Mutations in a minibinder designed against rice cysteine proteinase inhibitor 1

The target, cysteine proteinase inhibitor 1 from Oryza sativa subsp. japonica: EAHRAGGEGEEKMSSDGGPVLGGVEPVGNENDLHLVDLARFAVTEHNKKANSLLEFEKLVSVKQQVVAGTLYYFTIEVKEGDAKKLYEAKVWEKPWMDFKELQEFKPVDASANA

The starting binder, 88 residues long: SLANLARFRFIARRKSDGRIYPVDVAPTLEEARSLSDRQVRKIIRHGRRNGRNKGFSPKFYDIELIPGPAFSEERKRRYKELFREEVQ

In silico complex, binder last:
């Protein structure tokens, strides 16, 4: 009650140069159509950049961070050939500018299994 | 820093336990100088979506929009008006 509320806004610079208003927080609705659309965007953008043919299967989890806009940290299940794999993606969004950008797309370490 | 951001703060209530969460959407000051009503409605929809997602319930609801100190009183009043229109 007299203690800090926790998580109160230590401002950080993101690796992508935007100011950060808060820490990374989980998002509890992986079925939200807007979030699923952003996750599909991440897979499509990765495929273009890497000449890859990953098929989006499922949005597994979402975390977010308030920056100049919102930075999402997705865990996405994809299909690569006959194999299902997990990837992590960072997507930066500013809806008021109709702006979105894939910042990072990498495989999940098999030993970490999230 | 926060000095370069024009904060829209949404006070959201989680239906499952009544907890109240601030949800922030923060364009840069430069982006905010010329926001149209259409763009502000997108900011409001974005903030409301984020609040619902923190609520872990399909019936999450917003309580209030608090525009940050970078906005004039006239702009704060207009944005609150737009927020009321969106939540109807």
């Amino acid at each position: 009650e007299a203690h800090r509320a926790g998580g109160e806004g230590e401002e950080k610079m993101s690796s992508d140069g935007g100011p950060v208003l808060g820490g990374v927080e989980p998002v509890g609705n992986e079925n939200d159509l807007h979030l699923v659309d952003l996750a599909r965007f991440a897979v499509t953008e990765h495929n273009k950049k890497a000449n890859s043919l990953l098929e989006f299967e499922k949005l597994v989890s979402v975390k977010q961070q308030v920056v100049a806009g919102t930075l999402y940290y997705f865990t996405i299940e994809v299909k690569e050939g006959d194999a299902k794999k997990l990837y992590e993606a960072k997507v930066w969004e500013k809806p008021w500018m109709d702006f979105k950008e894939l910042q990072e797309f990498k495989p999940v370490d098999a030993s970490a299994n999230a | 820093s926060l000095a370069n951001l024009a904060r829209f703060r949404f006070i959201a209530r989680r239906k499952s336990d009544g907890r109240i969460y601030p949800v922030d959407v923060a364009p840069t000051l430069e982006e905010a100088r010329s926001l149209s009503d259409r763009q502000v409605r997108k900011i409001i929809r974005h903030g409301r979506r984020n609040g619902r997602n923190k609520g872990f319930s399909p019936k999450f609801y917003d309580i209030e929009l608090i525009p940050g100190p970078a906005f004039s009183e006239e702009r704060k009043r207009r944005y609150k008006e737009l927020f009321r229109e969106e939540v109807q």

The site centered on target Trp96, which met binder Val25, Pro27, Glu31, Gln39, Lys42 and Ile43. The binder's second helix continued toward target Asn29, Asp32 and His34, while its N-terminal leucines lay against target Leu21. All structures and outcomes here were computed, and none was measured in an assay.

Step 1 put valine in place of binder Pro27, which lay in the second strand against target Trp96, and lysine in place of Arg49, which reached target Asp32 and His34 from the second helix. The variant was predicted to gain considerable affinity and became the parent sequence. Val27 still met the tryptophan, now joined by binder His46, while Lys49 kept only target His34. Valine suits a strand better than proline and may have steadied this region, although this step alone could not separate the two mutations.

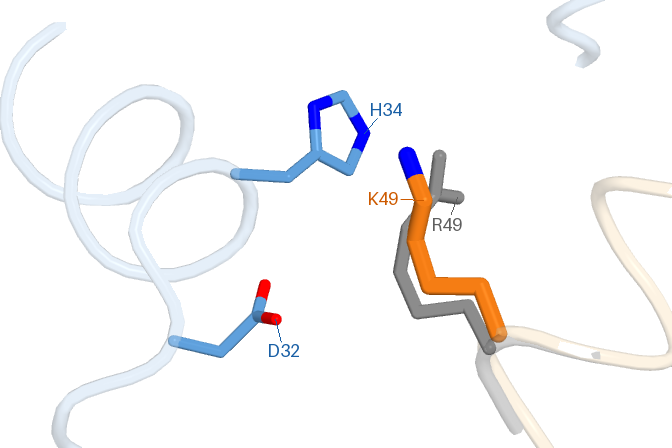
Lysine in place of binder Arg49 beside target Asp32 and His34, with the old side chain gray, the new one orange and target residues blue. Only one of the repeated predictions is pictured each time, with dashes for its possible hydrogen bonds; some don't hold up in repeat predictions, and the text doesn't count them.

Step 2 put valine in place of binder Ile11 and arginine in place of Ile66, in the first and third strands. Neither original residue touched the target consistently. Modelled binding fell far below that of the parent sequence, which was retained. No reliable pose emerged, possibly because the isoleucines had supported the binder's own fold.

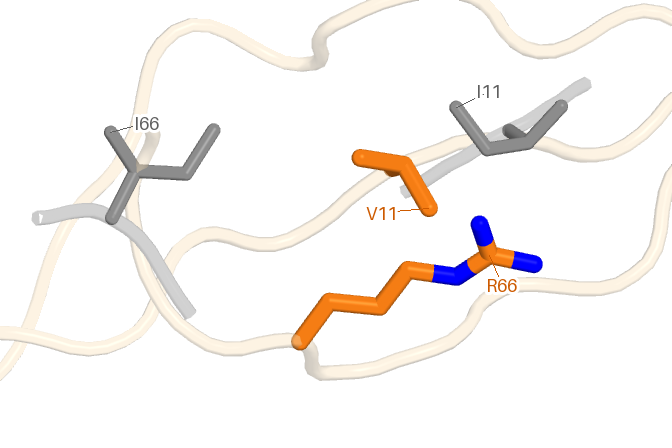
Valine and arginine in place of binder Ile11 and Ile66, with the parent overlaid on the new pose.

Step 3 put tyrosine in place of binder Pro22, a second-strand residue without lasting target contact. Predicted engagement was greatly reduced, and the mutation was dropped. The binder could not be placed with confidence, so contacts offered no explanation.

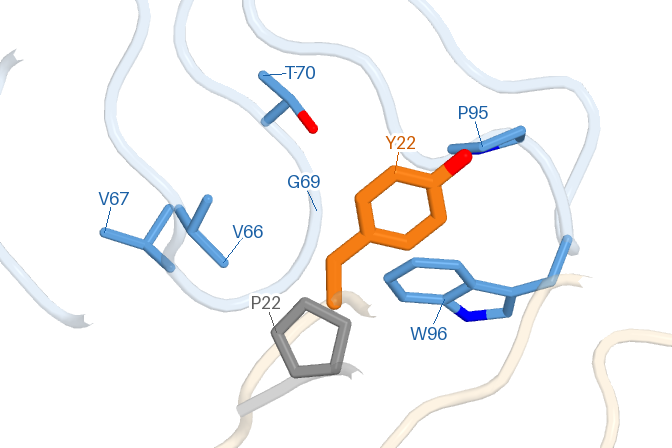
Tyrosine in place of binder Pro22 near target Val66, Val67, Pro95 and Trp96, with the parent overlaid.

Step 4 put serine in place of binder Glu31, whose salt bridge linked the first helix to target Lys94, and tyrosine in place of Ile43, which met target Trp96 from the second helix. The pair was computed to be strongly destabilizing for binding and was discarded. The pose became uncertain. Loss of the charge pair, crowding of the tryptophan, or both could have been responsible.

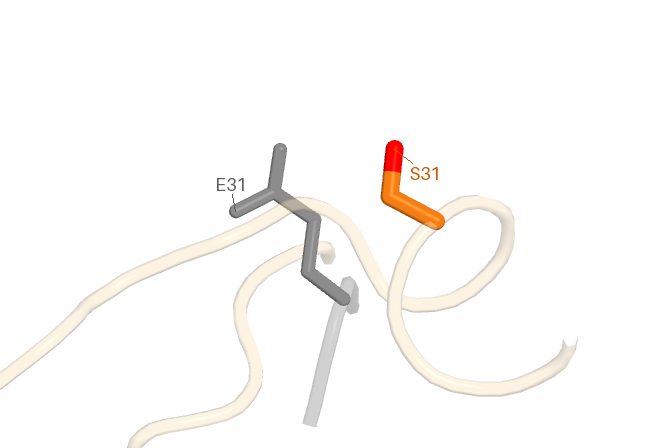
Serine in place of binder Glu31, with the parent overlaid.

Step 5 put the original arginine back in place of binder Lys49, which rested on target His34. The variant gained slightly in predicted affinity and became the parent sequence. Arg49 also met that histidine, perhaps helped by its flat guanidinium group. As the pose shifted, binder Leu2 reached target Val66, and binder Asn50 lost a hydrogen bond to target Thr70. Val27 was now the only difference from the start, which tied the large gain of step 1 to the valine.

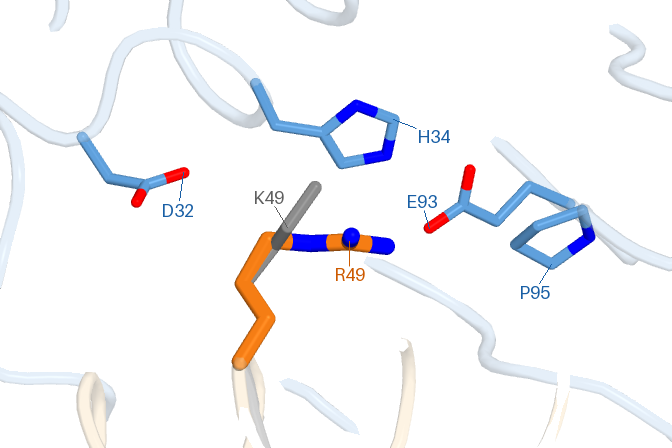
Arginine in place of binder Lys49 near target Asp32, His34, Glu93 and Pro95, with the parent overlaid.

Step 6 put valine in place of binder Ile11 and lysine in place of the loop residue Phe56, neither a regular partner of the target. Predicted binding badly underperformed the parent sequence, and both mutations were dropped. The new residues made no steady contacts either, but the binder moved, and its Gln39 stopped packing against target Trp96. Internal packing may have suffered. Val11 also appeared in step 2 but was never tested alone.

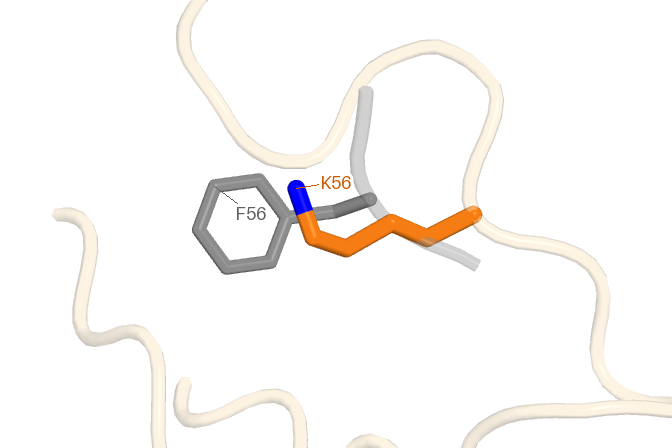
Lysine in place of binder Phe56, with the parent overlaid.

Step 7 put isoleucine in place of Asn50 and arginine in place of Lys54 in the binder's second helix. The asparagine had grazed target Gln64, Thr70 and Tyr72, and the lysine target Pro19, Glu25 and Gln64. Modelled engagement was comparable, and the parent sequence stayed. In a shifted pose, Ile50 remained marginal while Arg54 formed a salt bridge with target Glu25. Such a bridge may add little where water competes for the charges.

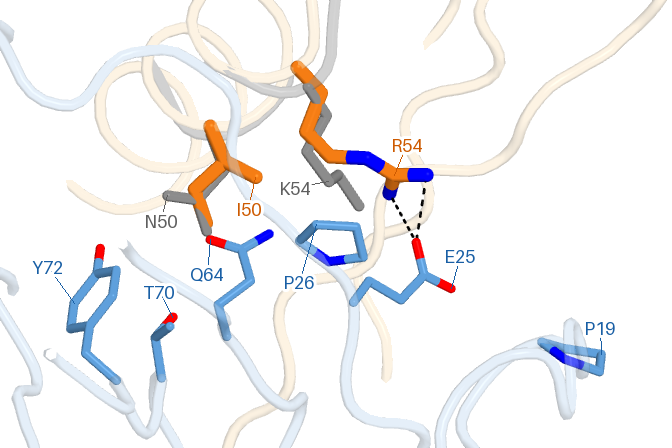
Isoleucine and arginine in place of binder Asn50 and Lys54, near target Pro19, Glu25, Gln64, Thr70 and Tyr72.

Step 8 put glutamate in place of binder Ala26, whose backbone in the second strand hydrogen-bonded to that of target Gly69. The mutation was predicted to destabilize binding severely and was not kept. No dependable pose remained. Such a close backbone approach probably left little room for a long, charged side chain.

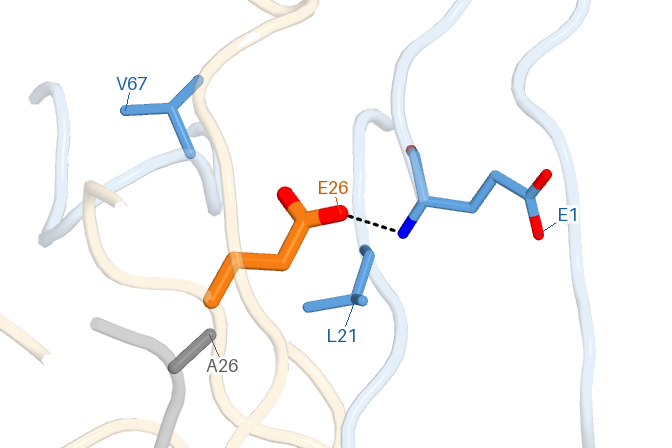
Glutamate in place of binder Ala26 near target Glu1, Leu21 and Val67, with the parent overlaid.

Step 9 put methionine in place of binder Leu2, a loop residue lying against target Leu21, Gly22 and Val66. The variant lost much of its predicted affinity and was set aside. Its placement was unresolved, but branched leucine may have fitted this nonpolar patch better than flexible methionine.

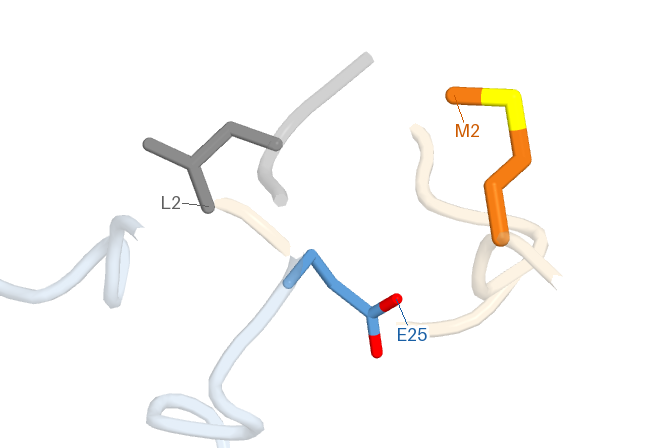
Methionine in place of binder Leu2 near target Glu25, with the parent overlaid.

Step 10 put methionine in place of binder Leu5, which touched target Val67 and Ala68 from the first strand. Computed binding fell far short of the parent sequence, which was retained. Met5 contacted target Leu21 and Ala68, but the pose moved, and binder Asn53 lost its backbone hydrogen bond to target Gly28. The longer side chain may have displaced the binder, at a cost that new contacts from its Arg7 and Arg9 did not repay.

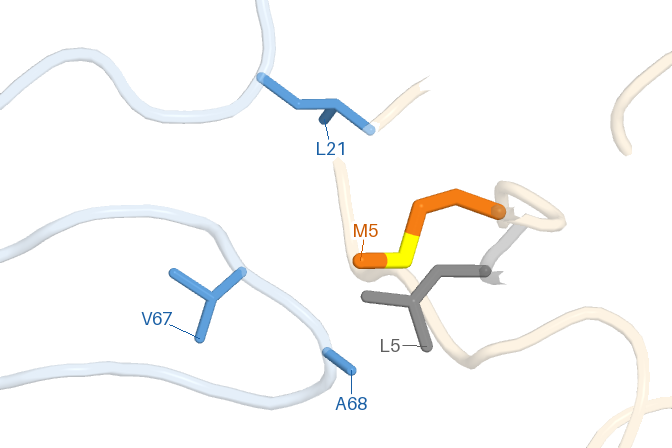
Methionine in place of binder Leu5 beside target Leu21, Val67 and Ala68.

Step 11 put alanine in place of Glu74 and lysine in place of Arg75, both in the binder's third helix and without steady target contact. Predicted engagement improved slightly, and the variant became the parent sequence. Both positions stayed off the interface. With a shift in pose, binder Glu31 packed against target Lys94, and binder Leu2 left target Val66. The effect was presumably indirect and could not be assigned to either mutation.

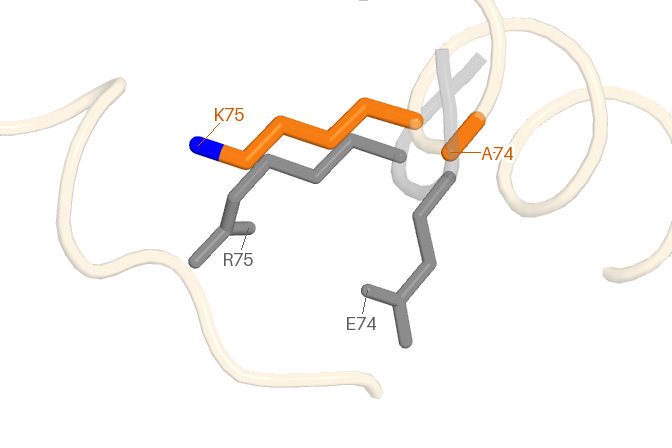
Alanine and lysine in place of binder Glu74 and Arg75, with the parent overlaid.

Step 12 put tyrosine in place of binder Ser1, whose backbone hydrogen-bonded to target Glu11, and valine in place of Asp24, a second-strand residue that brushed target Leu21 and Val66. The pair was strongly destabilizing for modelled binding and was dropped. Val24 settled against both nonpolar residues, but Tyr1 had no stable partner, and binder Asn53 lost its hydrogen bond to target Asn29. Losses elsewhere apparently outweighed the closer local packing.

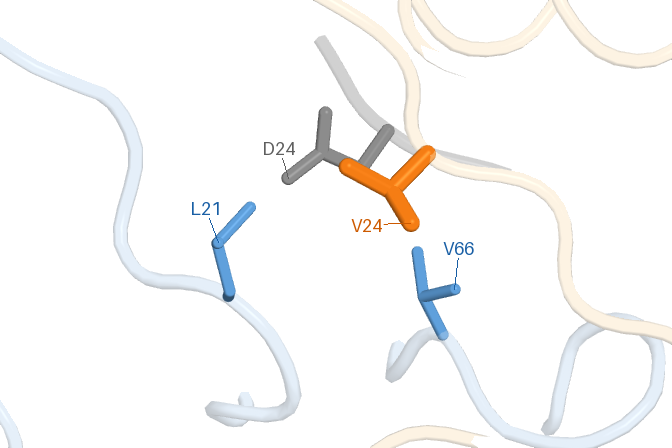
Valine in place of binder Asp24 beside target Leu21 and Val66.

Step 13 put tyrosine in place of binder Asn53, a second-helix residue that hydrogen-bonded to target Gly28 and Asn29 and touched target Asp32. Predicted affinity dropped sharply, and the parent sequence stayed. Tyr53 only skimmed target Gly17 in an altered pose, and binder Lys54 lost its salt bridge to target Glu25. The ring was probably too bulky for the polar loop that had accommodated asparagine.

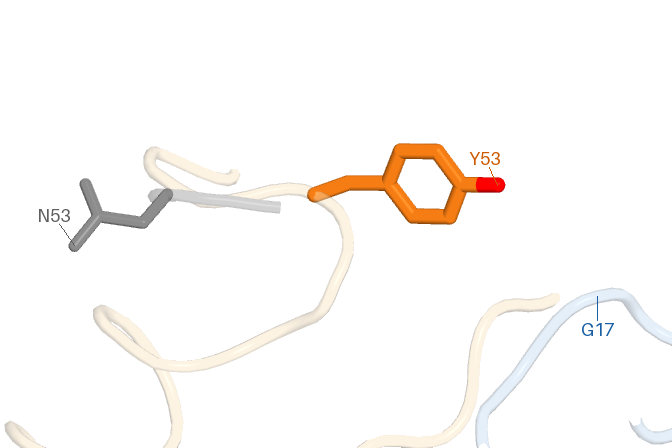
Tyrosine in place of binder Asn53 near target Gly17, with the parent overlaid.

Step 14 put asparagine in place of binder Lys42, which lay against target Trp96 and paired with target Asp98 from the second helix. Modelled binding paralleled that of the parent sequence, which was kept. Asn42 held the tryptophan contact without the salt bridge. The bridge therefore seemed dispensable, although new hydrogen bonds from binder Asn4 to target Glu8 and Glu10 may have compensated.

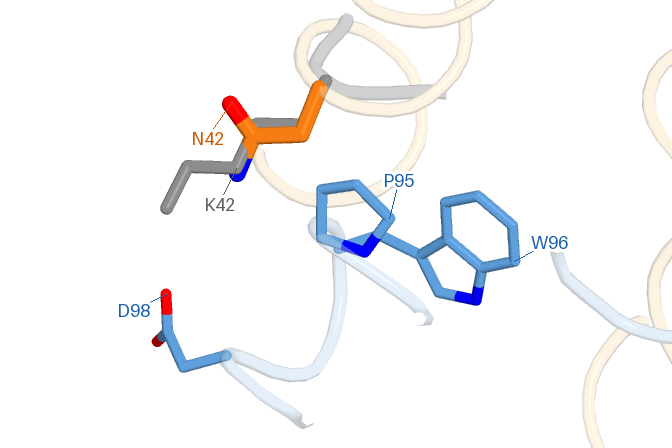
Asparagine in place of binder Lys42 beside target Pro95, Trp96 and Asp98.

Step 15 put isoleucine alone in place of binder Asn50, which lightly touched target Gln64, Thr70 and Tyr72. The mutation was predicted to be neutral for binding and was not adopted. The pose shifted, and Ile50 merely grazed the first two residues, suggesting, as in step 7, a peripheral position.

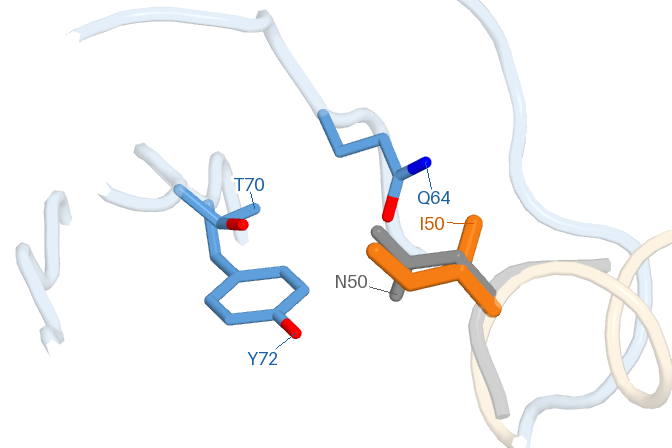
Isoleucine in place of binder Asn50 near target Gln64, Thr70 and Tyr72.

The best design came from step 11 and carried Val27, Ala74 and Lys75. Its interface was modelled with confidence, and its predicted binding far exceeded that of the start.

Its sequence: SLANLARFRFIARRKSDGRIYPVDVAVTLEEARSLSDRQVRKIIRHGRRNGRNKGFSPKFYDIELIPGPAFSEAKKRRYKELFREEVQ

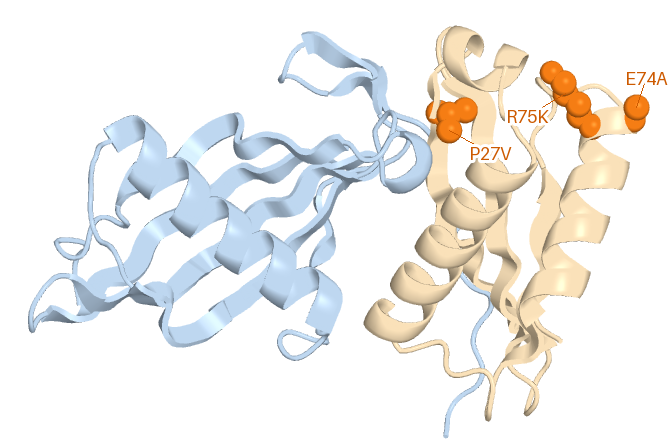
The final complex, with the target pale blue, the binder pale orange and side chains that differ from the start as orange spheres.

Overall, the predictions favored enclosing target Trp96 with aliphatic side chains at binder positions 25, 27 and 43, supported by binder Gln39 and His46. Valine in place of Pro27 gave the clearest benefit. They also favored leucines at binder positions 2 and 5 against target Leu21, a small residue at 26 for backbone pairing with target Gly69, and asparagine at 53 for the target's Gly28 and Asn29 loop. Binder Glu31 remained paired with target Lys94, arginine was slightly preferred to lysine at binder position 49, and positions 42, 50 and 54 tolerated the replacements tried.

The predictions disfavored methionine at binder position 2 or 5, glutamate at 26, and tyrosine at 22 or 53. They also disfavored the paired mutations at 31 and 43, at 1 and 24, and at 11 with either 56 or 66, the last of which suggested preserving hydrophobic residues even where they do not touch the target.